The target is a thioredoxin family protein, or possibly one domain of it, from an unclassified member of the Bacillota.

Target sequence: MKELKLFYLPFCPYCNKAKDYLDELMKDDRYSSISIRWIHEGKEKELADAHDYYLVPTFYDGDKKLHEGAVNKSQVRNILDSLIKI

Starting minibinder, 94 residues: GPPSFAEFLRNPEALYYQNRRLFRRMAEGADPEPLRAAARRVFAQFVEPGLAENVSEEEFVALLLEPPFRGLSEEEFERRAMEKMQELIDLVLR

Computed backbone of the complex, before any changes:
């Protein structure tokens, strides 16, 4: 099981876009081993401060930043693909 | 469906939430190079939909990062950051 960490804030437009893209893309069974951990950067301030990012949404695999800031569907797909390769 | 990015550009509060951490890092005295790199990513969000024709990257980055926030209460920080987003929207759309 691979965990994708996603730092966000409510009412952030590209965070909402990321959620919509993930909801659609995750219907594909090839991504069934991925779980998404949504981390509210305001409520989990200490955890967010331990990561070196400036914009939301931001995607991490463990401590490795995969993408920071505005995102389109192709970029989200590429992120998911990177998590399922060996 | 979700509103277009042009619709979000008329809502500085929405843009504030996208960029809040950049402003927080700036207020905490973050290094200039990472701040400028983040500011350039913010500018790129306007370039992709064709909305940056009236502003250079240099002008946009300077407006976003200067003057740095200092000594603000939490409420004042939020208000000032939203004002900055409106200033950037005005710059881009003029």
């Amino acid at each position: 099981m691979k965990e994708l960490k996603l730092f966000y804030l409510p009412f952030c437009p590209y965070c909402n876009k990321a959620k919509d893209y993930l909801d659609e893309l995750m219907k594909d069974d090839r991504y069934s081993s991925i779980s998404i951990r949504w981390i509210h950067e305001g409520k989990e301030k200490e955890l967010a401060d331990a990561h070196d990012y400036y914009l939301v949404p931001t995607f991490y695999d463990g401590d490795k930043k995969l993408h920071e800031g505005a995102v389109n569907k192709s970029q989200v797909r590429n992120i998911l693909d990177s998590l399922i390769k060996i | 469906g979700p509103p277009s990015f042009a619709e979000f550009l008329r809502n500085p509060e929405a843009l504030y939430y996208q960029n809040r951490r950049l402003f927080r890092r700036m207020a905490e005295g973050a290094d200039p190079e990472p701040l400028r790199a983040a500011a350039r990513r913010v500018f790129a969000q306007f370039v992709e939909p064709g909305l940056a024709e009236n502003v250079s990257e240099e002008e946009f980055v300077a407006l976003l990062l200067e003057p740095p926030f200092r000594g603000l209460s939490e409420e004042e920080f939020e208000r000032r950051a939203m004002e900055k987003m409106q200033e950037l929207i005005d710059l881009v759309l003029r």

The site on the target has two main parts: a largely nonpolar patch around F11, C12, P13 and Y14, and a loop carrying Y53, Y54 and L55, bordered by the acidic D49 and D52. All structures here are model-generated, and all binding effects are predicted from them rather than measured.

Each variant is compared with the reference, the best design so far, which is initially the starting binder. Residues are the binder's unless marked as the target's.

## Variant 1

Are Q18→G and L22→I likely to make the binder stickier? No, it is predicted to be less sticky. In helix 2, Q18 lies against target C12, P13 and Y14 and hydrogen-bonds to the target backbone. Glycine loses these contacts, I22 lacks the backbone bond L22 makes to target Y54, and the binder shifts. Losing the glutamine's anchorage is a plausible cause, though neither substitution is isolated.

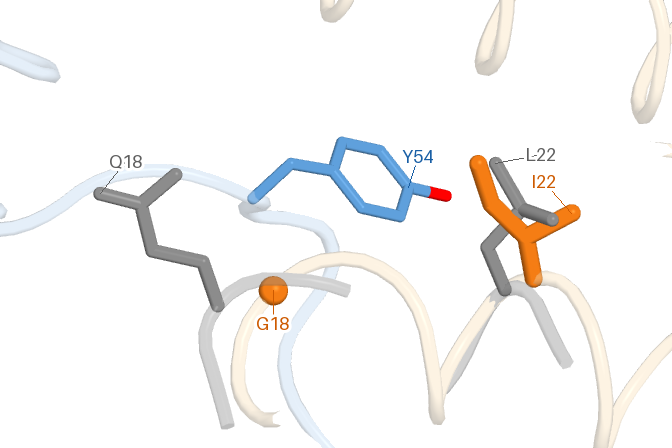
Q18→G and L22→I near target Y54, with the old binder laid onto the new pose, old side chains gray, new ones orange and target residues blue. Only one of the repeated predictions is pictured each time, with dashes for its possible hydrogen bonds; some don't hold up in repeat predictions, and the text doesn't count them.

## Variant 2

Imagine a binder that differs only by L35→R. How would its affinity compare? Its predicted affinity is lower. L35, in helix 3, rests against target Y54, and with arginine there the binder cannot be placed reliably. A charged side chain probably suits that ring less well than leucine does.

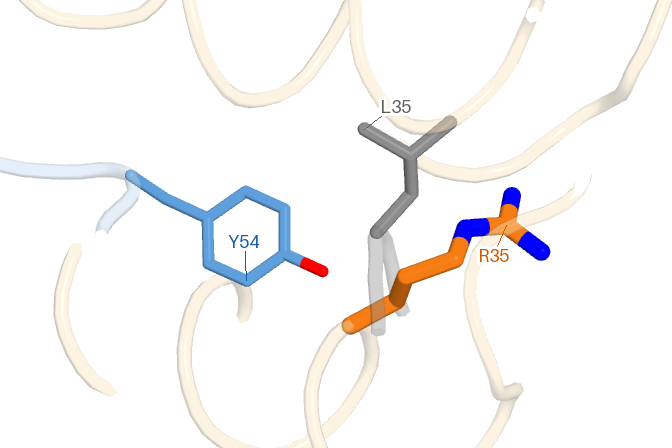
L35→R beside target Y54.

## Variant 3

How do P2→K and A14→W alter the interaction? The modelled interaction is diminished. K2, in a loop, gains a salt bridge to target D20. But where A14 in helix 2 fits against target P13, tryptophan only grazes target F11, and Q18 no longer lies against target Y14. The large ring may not fit.

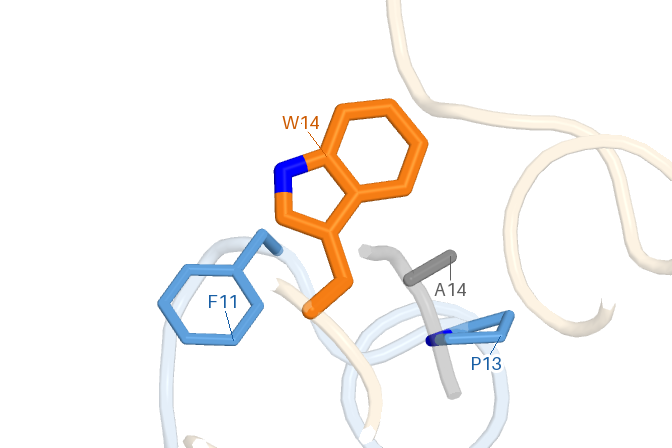
A14→W with target F11 and P13.

## Variant 4

Would A14→Y and R25→W make the binder better? Probably not; the prediction is far worse. Large rings replace both the alanine beside target P13 and a helix 2 arginine that hydrogen-bonds to the backbone of target H51 and Y53. No dependable pose emerges, so crowding and lost hydrogen bonds are only possible explanations.

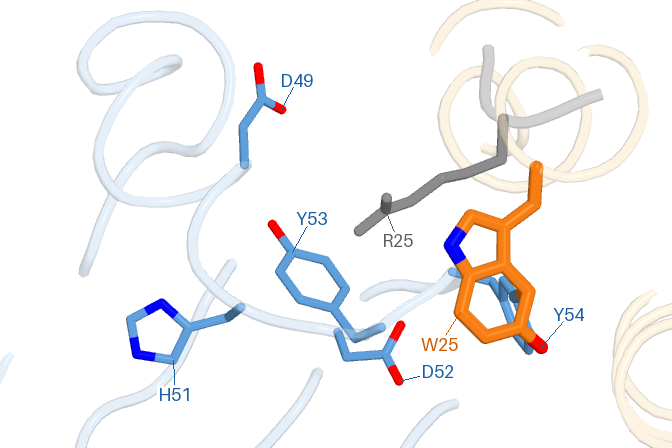
R25→W with target D49, H51, D52, Y53 and Y54.

## Variant 5

Does the variant with N19→Y and R21→L bind more tightly? No, predicted binding is far weaker. In the reference, N19 touches target L55, while R21, also in helix 2, lies along target Y53 and Y54 and forms a salt bridge with target D49. Leucine cannot supply that charge, which may matter, but the new pose is too uncertain to interpret.

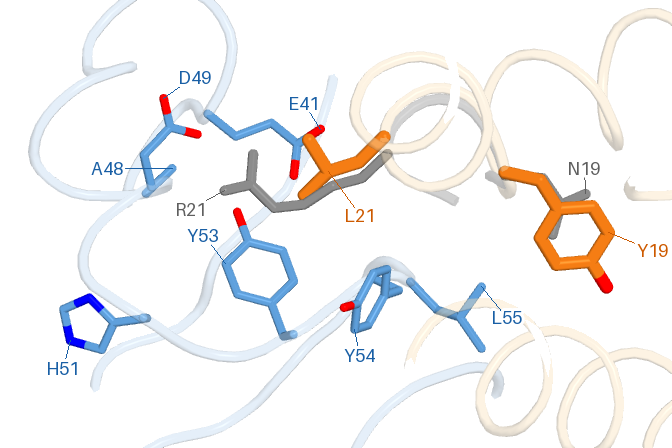
R21→L and N19→Y with target residues including D49, Y53, Y54 and L55.

## Variant 6

Are R21→I and P34→I likely to make the binder stickier? No, it is expected to be far less sticky. The charge that pairs with target D49 is again removed, this time along with a helix 3 proline that touches target Y54. The complex has no trustworthy arrangement, and either change could contribute.

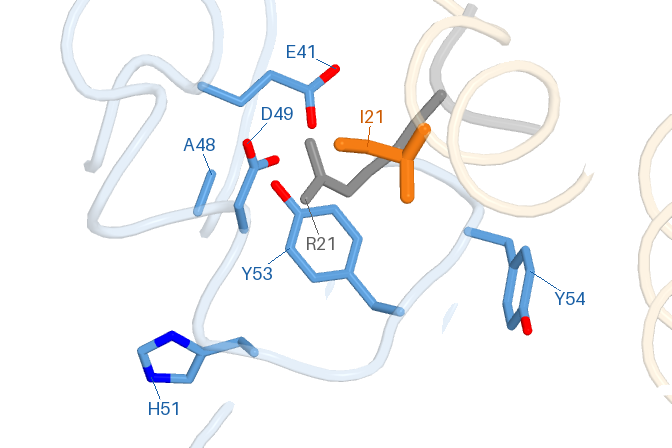
R21→I with target residues including A48, D49, Y53 and Y54.

## Variant 7

Suppose the only changes are A30→M and Q45→I. How would affinity compare? Computed affinity is far lower. A30, in a loop, only brushes target Y54, while Q45 in helix 3 meets target Y14. Added bulk or the lost polar amide could be responsible, but without a credible pose the contacts cannot tell us.

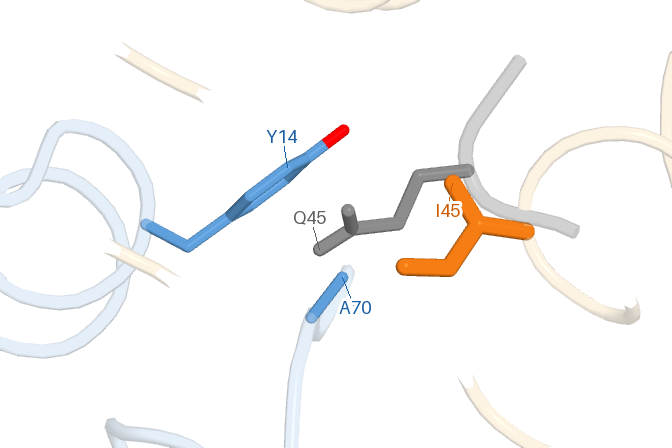
Q45→I with target Y14 and A70.

## Variant 8

What do Q18→V and R41→Y do to the interaction? They are predicted to diminish it. In helix 3, Y41 keeps the arginine's contact with target L55, reaches target E68 and G69, and hydrogen-bonds to the backbone of target A70. V18, however, retains only the contact with target C12. The loss of glutamine's reach and hydrogen bonding seems to outweigh the gains.

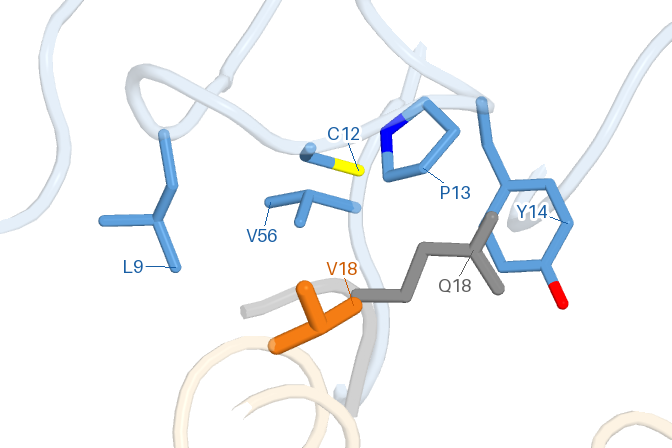
Q18→V with target L9, C12, P13, Y14 and V56.

## Variant 9

Would L93→A make the binder better? Probably, yes: the prediction improves, and this variant becomes the reference. Position 93 is in helix 5, and neither leucine nor alanine consistently touches the target, so the contacts do not explain the gain.

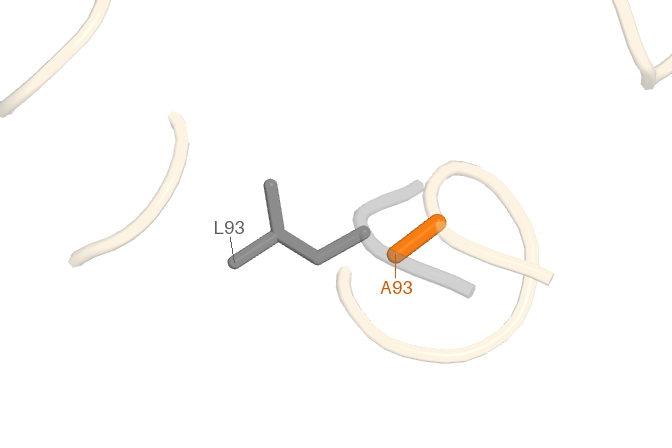
L93→A, with no target residue close enough to draw.

## Variant 10

Does adding R24→E and I89→L give tighter binding? Yes, predicted binding is tighter, and both are carried forward. R24 in helix 2 has no lasting partner, whereas E24 just reaches the oppositely charged target K45. Position 89, in helix 5, stays off the interface. Elsewhere, F5 gains contact with target P13, and F8 and E13 with target F11, although F8 leaves target Y14 and K17. Charge attraction may help, but neither substitution can be credited alone.

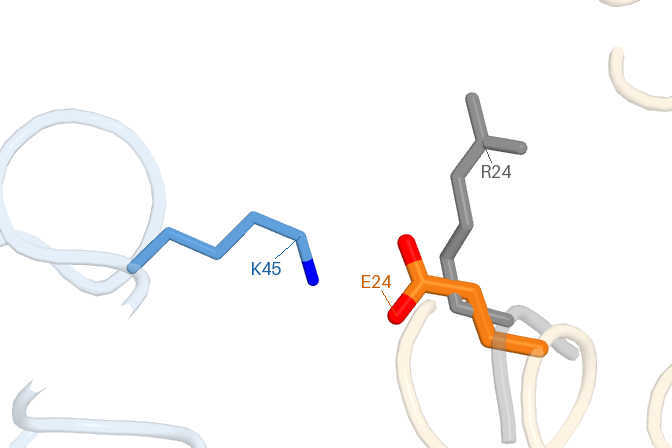
R24→E with target K45.

## Variant 11

Is P34→E likely to make the binder stickier? No, it is predicted to be far less sticky. P34 only skims target Y54 in the current reference. Glutamate makes fuller contact and adds a hydrogen bond to it, but also puts a negative charge near target D52. Contacts from E13 and A14 to the target's nonpolar patch disappear too. Repulsion, perhaps with the loss of proline's rigidity, probably costs more than the new bond provides.

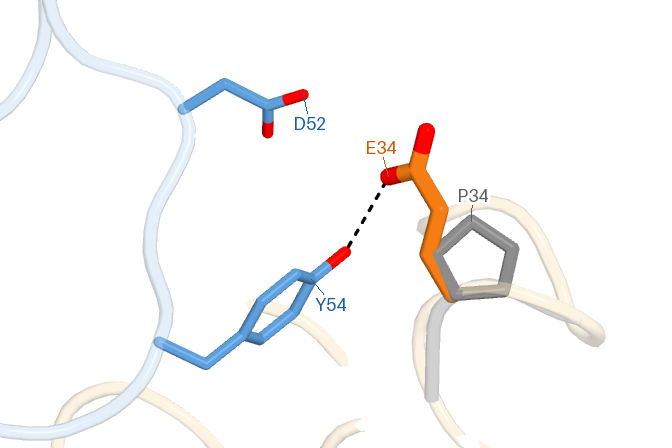
P34→E with target D52 and Y54.

## Variant 12

Picture the reference with just R21→Q and A38→T. How would its affinity compare? Modelled affinity is far lower. Q21 trades the salt bridge to target D49 for a hydrogen bond and loses arginine's bonds to the backbone of target A48, H51 and Y53. In helix 3, T38 keeps alanine's contact with target Y54 and adds target L55. Every replacement of R21 so far accompanies a large drop, which suggests that its length and charge matter, although it is never changed alone.

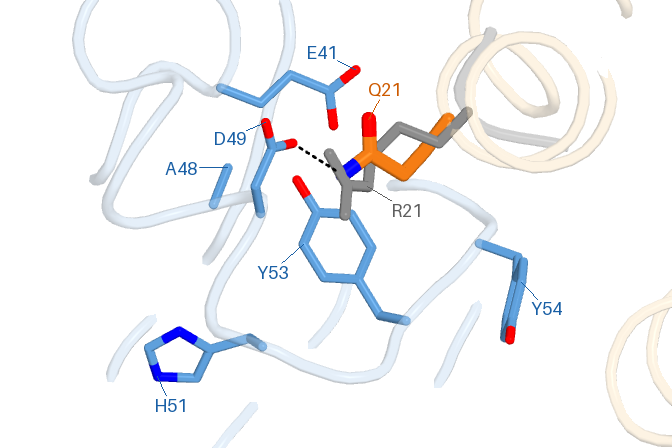
R21→Q with target residues including A48, D49, H51 and Y53.

## Variant 13

How do R25→Q and A38→F affect the interaction? The computed interaction is greatly diminished. In the reference, R25 pairs with target D52, and both R25 and A38 touch target Y54. Glutamine removes the charge and phenylalanine may crowd the tyrosine, but there is no reliable pose in which to check either idea.

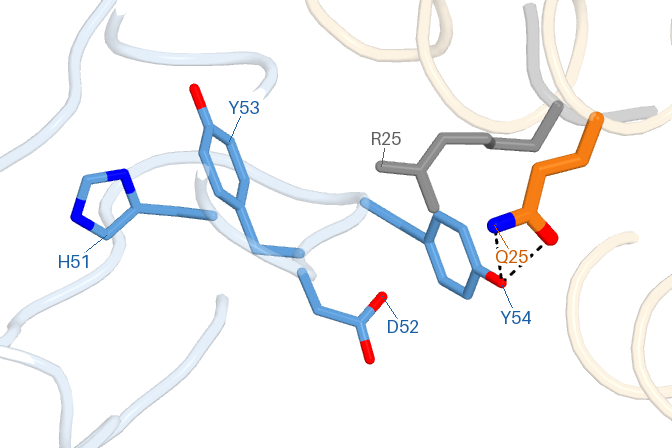
R25→Q with target H51, D52, Y53 and Y54.

## Variant 14

Would F8→L and A44→K improve the binder? Probably not; the prediction is about the same, and the reference stays. In helix 1, L8 keeps phenylalanine's contact with target P13 but not with target F11. K44, in helix 3, loses alanine's faint touch on target A70. With other contacts both gained and lost, the ring at position 8 appears dispensable.

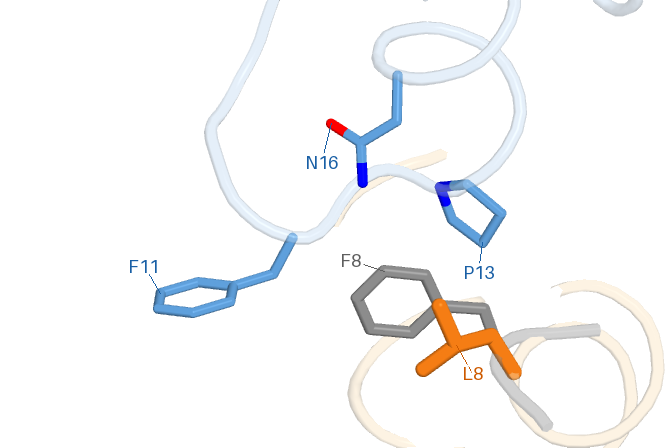
F8→L with target F11, P13 and N16.

## Variant 15

Does the variant with F5→A and N11→D bind more tightly? No, binding is predicted to be weaker. F5 in helix 1 spans target P13, Y14 and K17, while alanine reaches only target Y14. The loop residue N11 touches target F11, and aspartate does not. Both changes reduce coverage of the nonpolar patch, a likely reason for the drop.

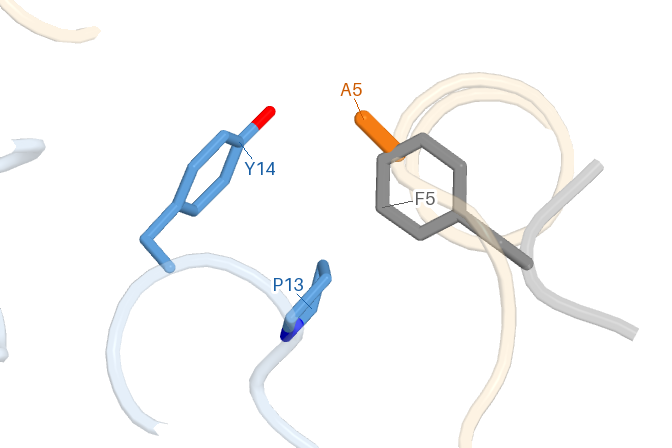
F5→A with target P13 and Y14, the old binder laid onto the new pose.

## Variant 16

Are F8→Q and L22→I likely to make the binder stickier? Yes, it is predicted to be stickier, and it becomes the reference. Q8 still meets target P13 but gives up target F11. I22 keeps the backbone hydrogen bond to target Y54 without leucine's packing against it, and R20 gains contact with target L9. These changes do not clearly explain the gain. Still, isoleucine is acceptable here, which hints that Q18→G is the liability in variant 1.

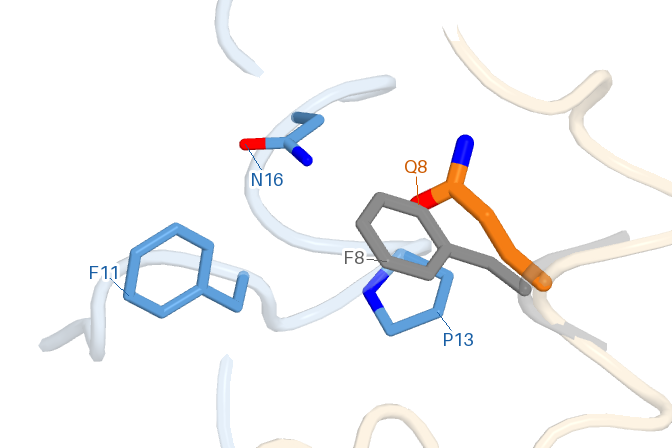
F8→Q with target F11, P13 and N16.

## Variant 17

Imagine changing only R25→K. How would affinity compare? Predicted affinity is roughly unchanged, so the reference keeps arginine. Lysine still lies against target Y54 but lacks the salt bridge to target D52 and the hydrogen bond to the backbone of target Y53. Those bonds therefore seem inessential, and a long, positive side chain may be enough.

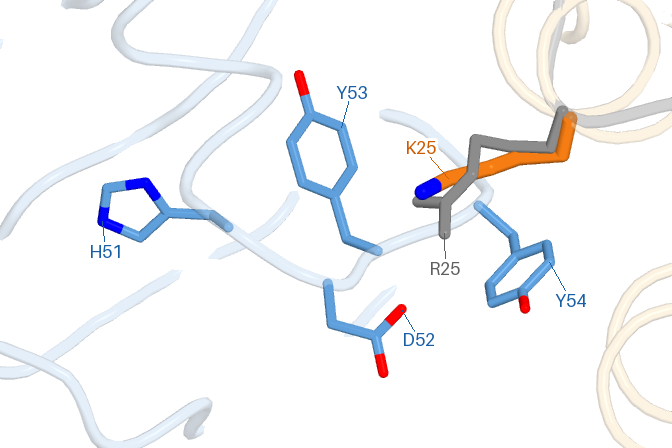
R25→K with target H51, D52, Y53 and Y54.

## The design and its site

The best design overall is variant 16, predicted to bind far better than the start. It carries F8→Q, L22→I, R24→E, I89→L and L93→A.

Final sequence: GPPSFAEQLRNPEALYYQNRRIFERMAEGADPEPLRAAARRVFAQFVEPGLAENVSEEEFVALLLEPPFRGLSEEEFERRAMEKMQELLDLVAR

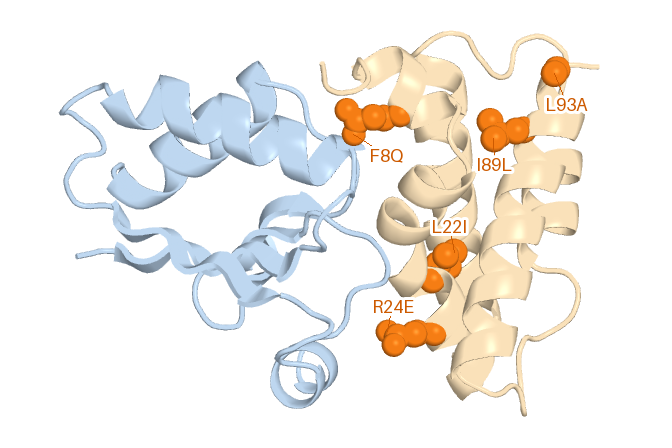
The whole final complex, with the target pale blue, the binder pale orange and side chains that differ from the start as orange spheres.

At the target's nonpolar patch, the predictions favor a large hydrophobic residue at binder position 5, a small one at 14, and glutamine at 18, which both packs closely and hydrogen-bonds to the backbone of target Y14. Position 8 does not need a ring.

Along the target's tyrosine loop, they favor arginine at 21 to engage target D49 and the nearby backbone, and arginine or lysine at 25. Isoleucine at 22 preserves a backbone bond to target Y54, and glutamate at 24 pairs with target K45 in the final model. The nonpolar P34, L35 and A38 surround target Y54, while R41 and V42 cover target L55 and Q45 spans target Y14 and A70.

Many of these preferences are inferred from paired substitutions, as are the cautions against bulky rings at 14 or 38 and against removing the positive charge at 21 or 25. The most direct evidence comes from single substitutions beside target Y54, where the predictions favor keeping glutamate out of position 34 and arginine out of position 35.